Fitting a helical minibinder to a phage tail assembly chaperone

The chemical problem at this site is how to cover a long stretch of helical surface where greasy side chains sit right beside acidic and polar ones. A binder has to bury the former without leaving the latter stranded away from water. The target was the phage tail assembly chaperone protein (TAC) from Peptococcus, possibly just one domain of it, and the binder was a 65-residue miniprotein. All the structures here are models, and every verdict on binding is a prediction calculated from the modeled interface, with nothing measured.

Target sequence: MKTIELKKSTLEFDIAGTTYTIDLADEQIKKYLTFLENLTADGQLLAERQDAAVVEDSRDMIIQAFDVFFGEGSGKNLYDTCGRSAYVALDVLAQVVDELTAHIGDTASARFNKYLGK

Starting binder: SDEEEIIGIMRYFLVIKMKLLEFRLKEVENSDDSDEEYKKKTIKEIREEMRPVKERIKEAEEKLQ

The two are predicted to dock like this:
Amino acid sequence: MKTIELKKSTLEFDIAGTTYTIDLADEQIKKYLTFLENLTADGQLLAERQDAAVVEDSRDMIIQAFDVFFGEGSGKNLYDTCGRSAYVALDVLAQVVDELTAHIGDTASARFNKYLGK
Amino acid sequence: SDEEEIIGIMRYFLVIKMKLLEFRLKEVENSDDSDEEYKKKTIKEIREEMRPVKERIKEAEEKLQ
């Protein structure tokens, strides 16, 4: 009898004592990378604004990002955990993105790069 | 202040954009794609996109000091 061990297909984060999990199925990775492209384009437009709505719009984008990565409902929970501060939540999001892209780059082949609109 | 908070938020979005650009650059550089001219052009385009983002991050950091 031969046993084949399954590699882990999730990425887990401990954020303030709660575990959040990113599903790394191939279709989910495509979704995350596409979403990140849109997020950075929208964030670049925000970087050109100086009005008070920047904070509110940033909050909404951050909550959406967490919902995309961790599942619906996660974004509001994380925003509340971050003291309802868009700045603190963004710091968390930047760290999640850093770890996610590092993990994909370590385990993913060049084939995922072809899905980012080569 | 409100101004500092907005600048800090903008800085983090730019940092996230840099992370994504760095990921794209690494994936292209490590690609075994046989079209070397396409690869060189793509690397150049990514680096040109990175430069203004780096400059804006530095400007934001200076304002937050």

The binder began with its first helix lying along the target. Its Ile9 met the target's Val55, Ser58 and Leu90, its Phe13 sat among Leu39, Gly43, Leu46, Met61 and Leu90, and its Leu20 and Phe23 reached Leu36 and Leu33, respectively. Each mutant was made from the best design at the time, which I call the parent sequence. All replacements were in the binder.

When G8M was applied, predicted binding went down. Gly8, in the first helix, had only grazed the target's Tyr87, whereas methionine rested against the ring. That extra contact does not explain the loss, and glycine stayed.

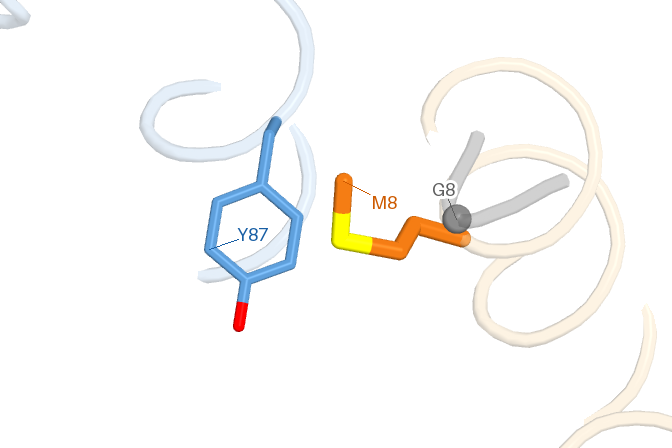
G8M beside the target's Tyr87, with the old side chain in gray, the new one in orange and target residues in blue. Throughout, dashed lines are the polar contacts of just the one model drawn; a bond that most other predictions lack is treated as absent in the text.

The M10G mutant was predicted to be far better able to bind. Met10 had leaned on the target's Ala47, which glycine hardly reached. Elsewhere, the binder's Ile6 picked up Gln50, Leu14 picked up Ala47 and Leu20 picked up Thr40, while Phe13 lost Leu39 and Lys17 lost its hydrogen bond to Gln44. My inference is that methionine had propped the helix away from the target, and removing it let the neighbors settle. This became the parent sequence.

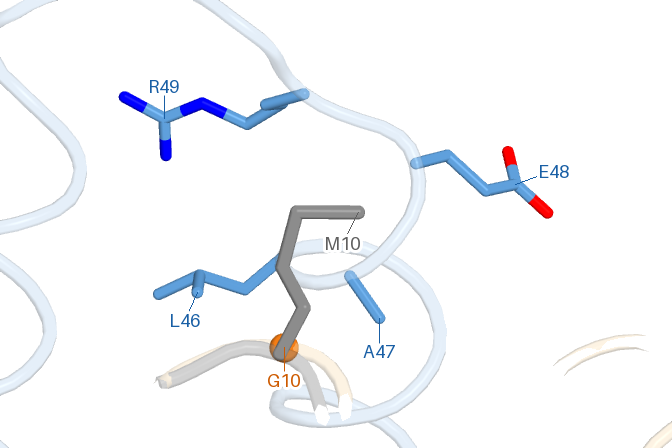
M10G with target residues Leu46, Ala47, Glu48 and Arg49.

The binder carrying G8K roughly matched the parent sequence in predicted binding. Like methionine earlier, lysine lay against the target's Tyr87, which glycine only brushed. The two were tried in different backgrounds, but neither gained anything from reaching that ring, and Gly8 was retained.

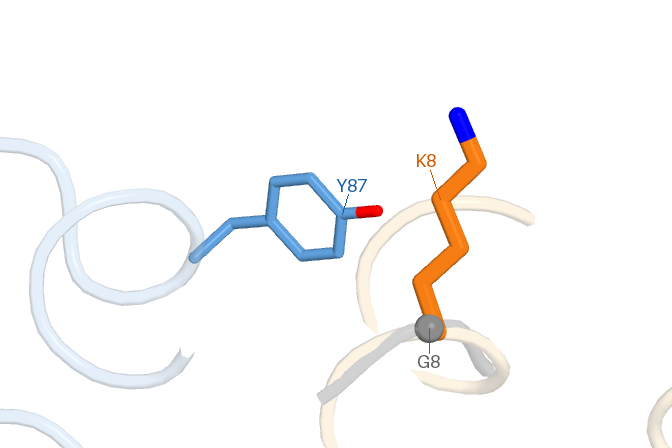
G8K next to the target's Tyr87.

With E5I, predicted binding fell sharply. Glu5, near the start of the first helix, had touched the target's Val55. Isoleucine instead met Glu37, at a distant part of the site, because the whole binder adopted a different pose. An added greasy patch may have encouraged another, poorer arrangement. The replacement was dropped.

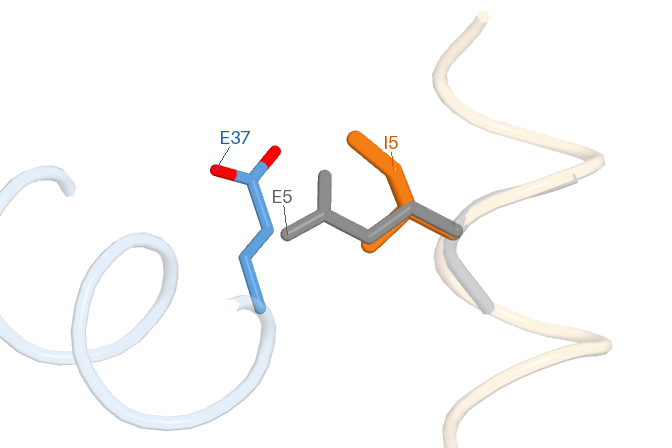
E5I near the target's Glu37, with the old binder laid onto the new pose.

The I9M mutant was expected to be much less able to bind. Ile9 had sat against the target's Val55 and Leu90. Methionine kept both and added Ala86 and Tyr87, while the binder's Glu5 gained Tyr87 and Leu14 lost Gln44. Touching more residues did not mean fitting better, and the compact, branched isoleucine probably suited this spot more than a long, flexible chain. Ile9 stayed.

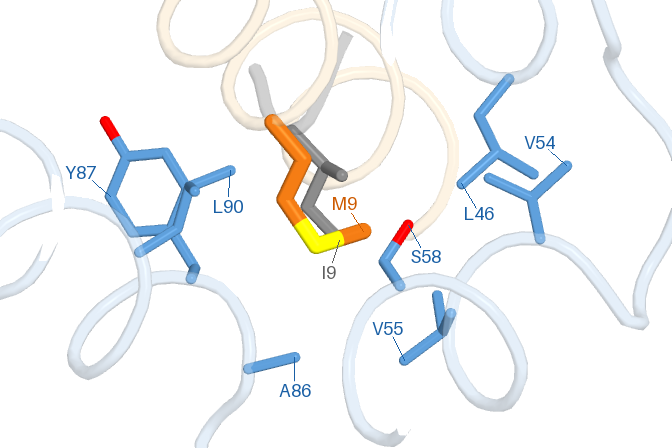
I9M among target residues including Val55, Ala86, Tyr87 and Leu90.

Carrying Y12E, the binder outperformed the parent sequence in predicted binding. Tyr12 had contacted the target's Tyr87, Leu90, Asp91 and Ala94 and hydrogen-bonded to Asp91. Glutamate kept Tyr87 and Leu90, gave up the hydrogen bond and put a negative charge near Asp91. Those contacts look unfavorable and do not account for the gain, although shedding a bulky ring may have eased the fit. Y12E was carried forward.

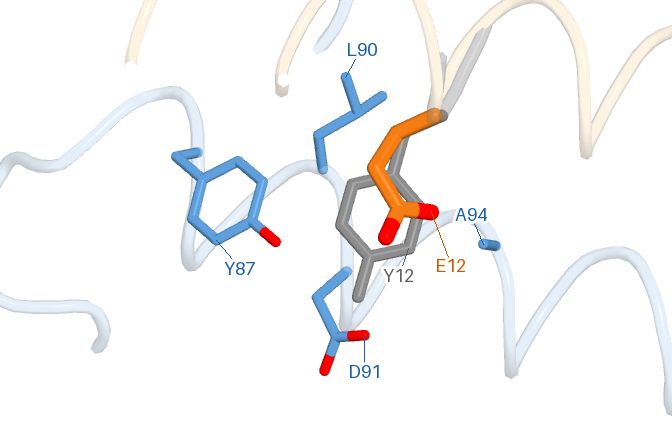
Y12E with the target's Tyr87, Leu90, Asp91 and Ala94.

When E22R was introduced, predicted binding stayed about flat. Neither glutamate nor arginine at this first-helix position made a lasting contact with the target, which presumably explains why reversing the charge mattered so little. Glu22 remained.

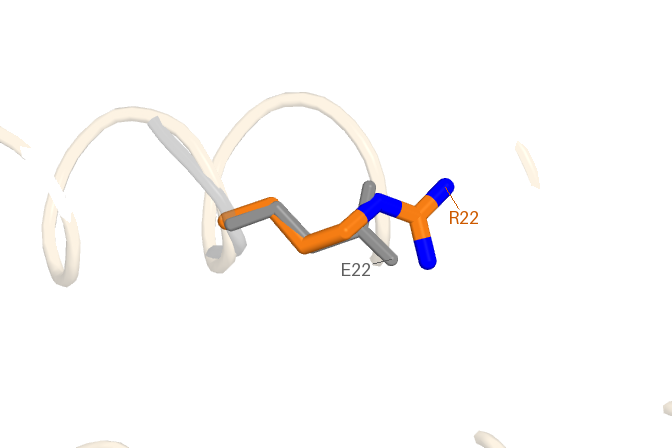
E22R, with no target residue close enough to be drawn.

The double mutant with I9K and F23L was predicted to bind far less well. Ile9 had contacted the target's Val55, Tyr87 and Leu90, and Phe23 had contacted Leu33, Thr101, Ile104 and Gly105. The mutant could not be placed reliably, so its contacts are unknown. A charge in one greasy patch and a smaller side chain in another could each have hurt, but their effects cannot be separated. Neither was kept.

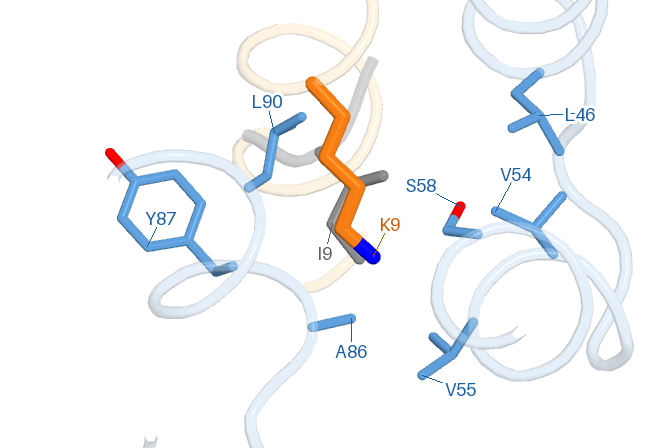
I9K with target residues including Val55, Tyr87 and Leu90.

The binder with E27P came out about level with the parent sequence in predicted binding. Glu27, late in the first helix, had touched the target's Ser109, and proline touched Asp106 as well. The binder's Phe23 gained contact and a backbone hydrogen bond with Ser109, and Arg24 gained a backbone hydrogen bond with Asn113. Proline usually disturbs a helix, but perhaps cost little so near the end. It was not adopted.

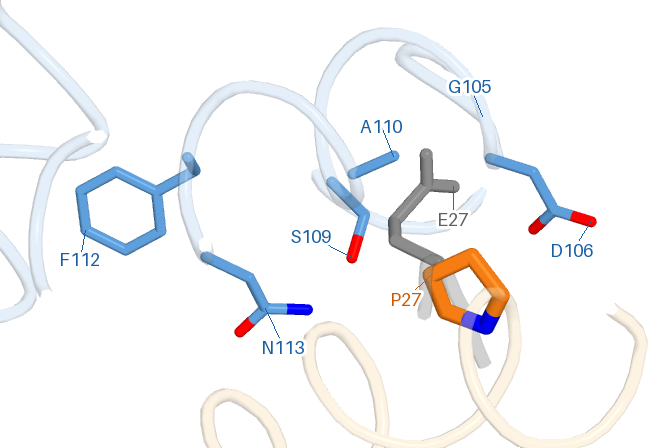
E27P near target residues including Asp106, Ser109 and Asn113.

Applying K19P sent predicted binding steeply down. Lys19 had lain against the target's Ala94 and Asp98, forming a salt bridge with the latter, and proline kept only a simple contact with Asp98. The binder's Lys17 gained a hydrogen bond to Gln44 as Leu14 lost touch with that residue. Proline lacks the backbone NH that a helix needs, so distortion in the middle of the binding helix is a likely cause. Lys19 stayed.

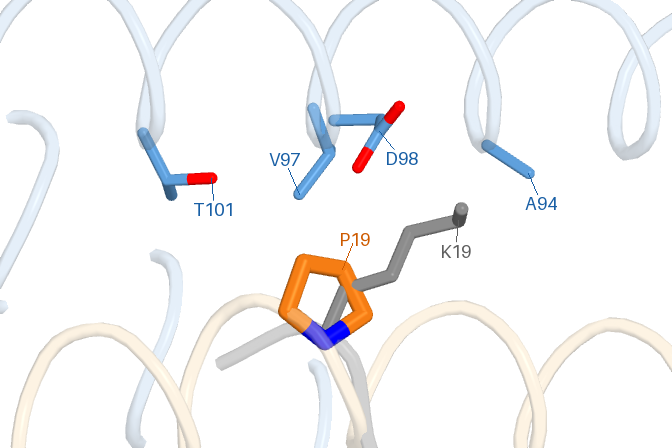
K19P with the target's Ala94, Val97, Asp98 and Thr101.

The K17R mutant was expected to bind about as well as the parent sequence. Lys17 had rested on the target's Thr40. Arginine kept that contact, hydrogen-bonded to Thr40 and formed a salt bridge with Glu37, while the binder's Ile16 gained Thr40 and Leu20 lost it. The new polar bonds may merely have substituted for bonds to water. The replacement was left out.

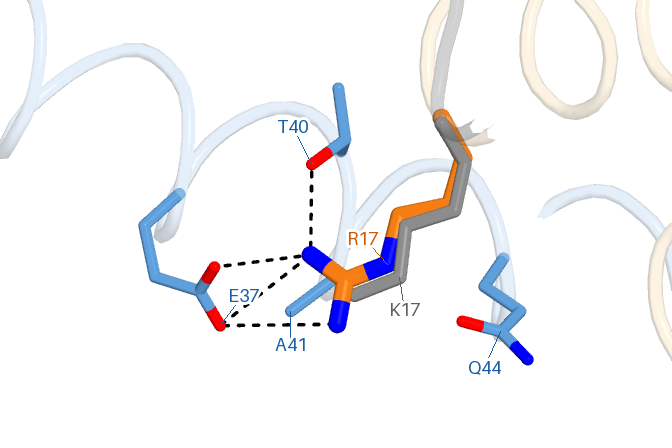
K17R with the target's Glu37, Thr40, Ala41 and Gln44.

Bearing I9R, the binder fell far short of the parent sequence in predicted binding. Isoleucine had met the target's Val55, Tyr87 and Leu90, whereas arginine met Ala86 and Leu90. The binder's Ile6 also lost Val54 and Leu14 lost Ala47, although Lys17 gained a hydrogen bond to Gln44. Since uncharged methionine had also fared badly, length and shape probably mattered here, and charge alone cannot be the explanation. Ile9 was kept.

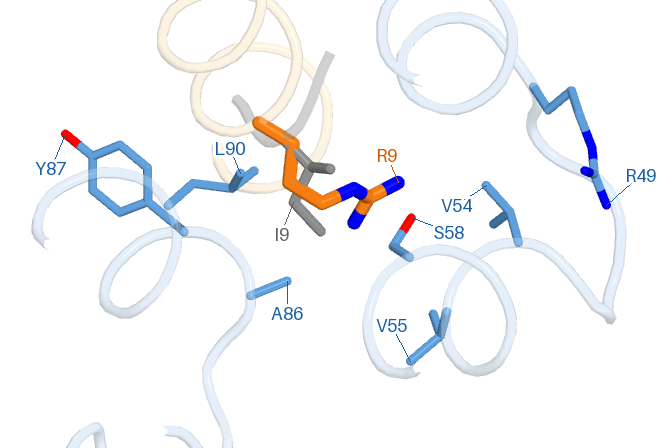
I9R among target residues including Val55, Ala86, Tyr87 and Leu90.

With K17V, predicted binding hardly moved. Valine contacted the target's Gly43 and Gln44 in addition to Thr40, which lysine had touched. The binder's Leu20 gained Leu39 and Val97, Ile9 traded Tyr87 and Leu90 for Ala86, and Glu12 was no longer close to Asp91. Position 17 apparently had no need for a positive charge, but valine offered no advantage and lysine stayed.

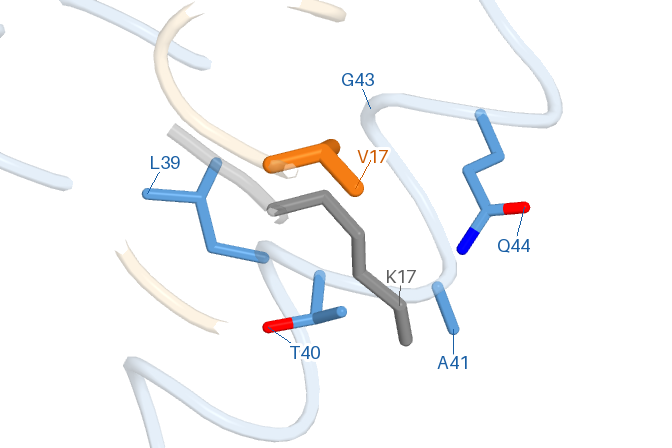
K17V with target residues including Thr40, Gly43 and Gln44.

The mutant combining F13W and L20F was predicted to be better able to bind. Phe13 had occupied the pocket formed by the target's Leu39, Gly43, Leu46, Ser58, Met61 and Leu90. Tryptophan kept all of these, reached Ile62 and Leu93, and hydrogen-bonded to Ser58, as its ring NH allows. Phe20 retained leucine's contacts with Leu36, Glu37 and Thr40 and added Leu116, while the binder's Ile9 lost Leu90. The larger rings plausibly filled the surface more completely, though neither can be credited alone. Both entered the parent sequence.

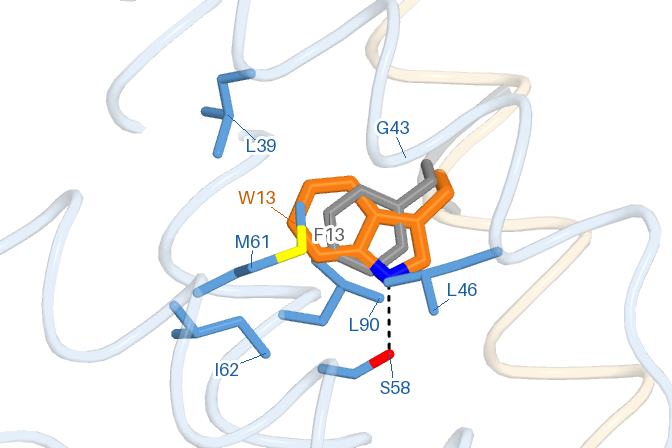
F13W among target residues including Leu39, Leu46, Ser58, Met61 and Ile62.

The binder carrying E27T was on a par with the parent sequence in predicted binding. Threonine exchanged glutamate's contact with the target's Ser109 for Asn113 and Leu116, and the binder's Phe23 gained Gly105. This looked like an even trade at the edge of the interface, and it was not kept.

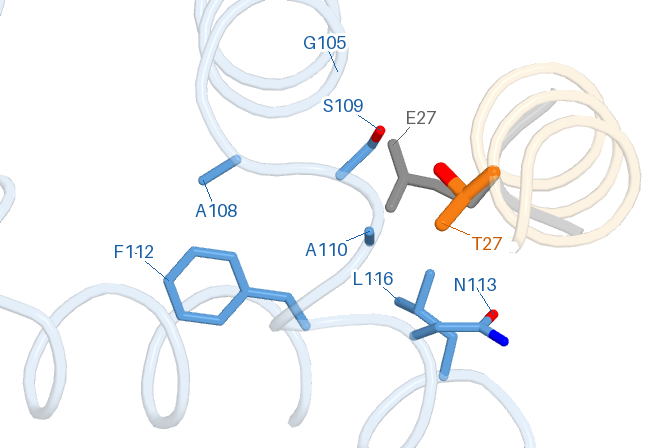
E27T near target residues including Ser109, Asn113 and Leu116.

When S31D was made, predicted binding held steady. Ser31, in the loop after the first helix, had skimmed the target's Ala110 and Asn113. Aspartate hydrogen-bonded to Asn113, but the binder's Trp13 lost Leu93 and Phe23 lost Leu116. The bond may have been worth little, or been offset by those losses. Serine remained.

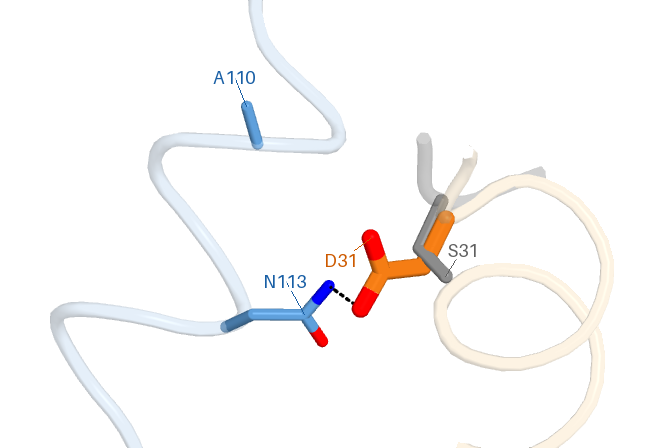
S31D with the target's Ala110 and Asn113.

The E27M mutant was expected to be just about as able to bind. Methionine gave up glutamate's contact with the target's Ser109 and only brushed Gly105 and Ala108. With proline and threonine also neutral, position 27 seemed to contribute little, and glutamate stayed.

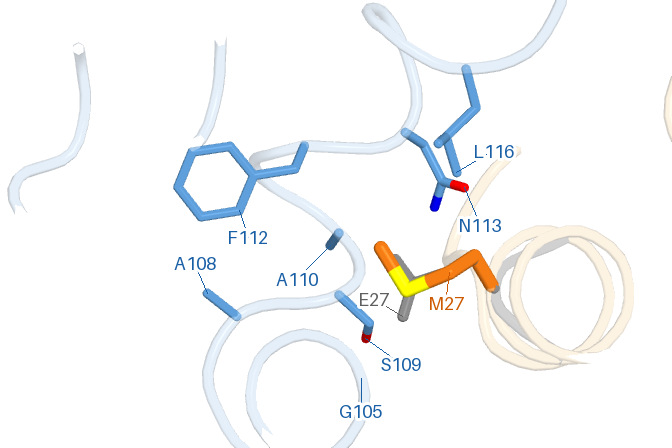
E27M near target residues including Gly105, Ala108 and Ser109.

With K19E in place, the binder roughly equaled the parent sequence in predicted binding. Lysine's salt bridge with the target's Asp98 gave way to a like-charge pairing, though glutamate still touched Asp98 and was modeled with a hydrogen bond to its backbone. The binder's Ile9 regained Leu90 and Trp13 lost Leu93. The salt bridge thus seemed dispensable, which supports blaming the earlier proline result on the backbone. Lys19 was retained.

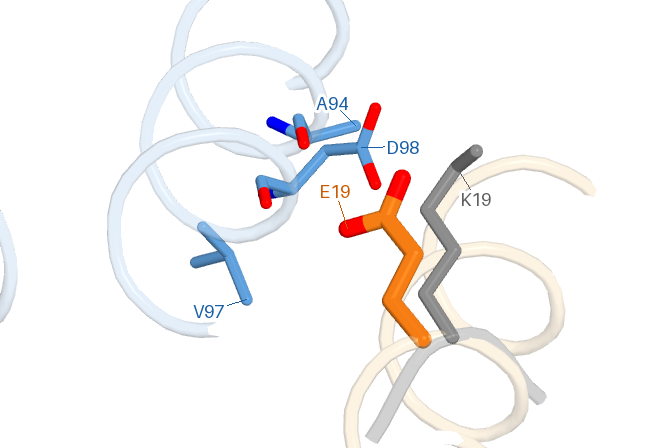
K19E with the target's Ala94, Val97 and Asp98.

When R24K and R56Q were applied together, predicted binding stayed much the same. Lys24, in the first helix, preserved arginine's salt bridge with the target's Glu37. In the second helix, Arg56 had hydrogen-bonded to the backbone of the target's Ala47, and glutamine bonded to Gln44 instead. Similar polar contacts apparently stood in for the old ones, and neither replacement was kept.

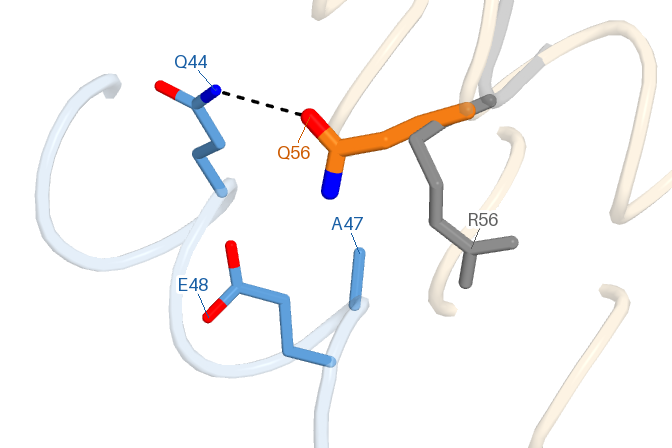
R56Q with the target's Gln44, Ala47 and Glu48.

The best design overall carried M10G, Y12E, F13W and L20F. It was predicted to bind far better than the starting binder, and its interface was modeled with confidence.

Final binder: SDEEEIIGIGREWLVIKMKFLEFRLKEVENSDDSDEEYKKKTIKEIREEMRPVKERIKEAEEKLQ

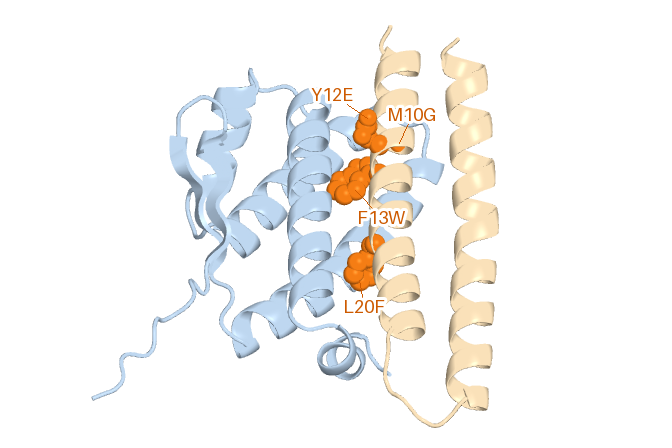
The whole final complex, with the target in pale blue, the binder in pale orange and side chains that differ from the start as orange spheres.

For this target, the predictions favor one intact helix presenting a well-fitted hydrophobic stripe. That means compact isoleucine at binder position 9 against the target's Val55 and Tyr87, and large aromatics at 13 and 20, tested only as a pair, with tryptophan reaching Ser58 and phenylalanine lying by Leu36 and Leu116. The binder's Ile6, Leu14, Ile16 and Phe23 complete the modeled stripe, though none was varied alone. Less bulk is favored beside it, with glycine over methionine at 10, facing the target's Ala47, and glutamate over tyrosine at 12.

Binder positions 17, 22, 27 and 31 appear tolerant, as does the charge at 19, and extra polar bonds around the rim brought no predicted gain. The predictions argue against long or charged side chains at 9, proline in mid-helix at 19, isoleucine at 5 and methionine at 8.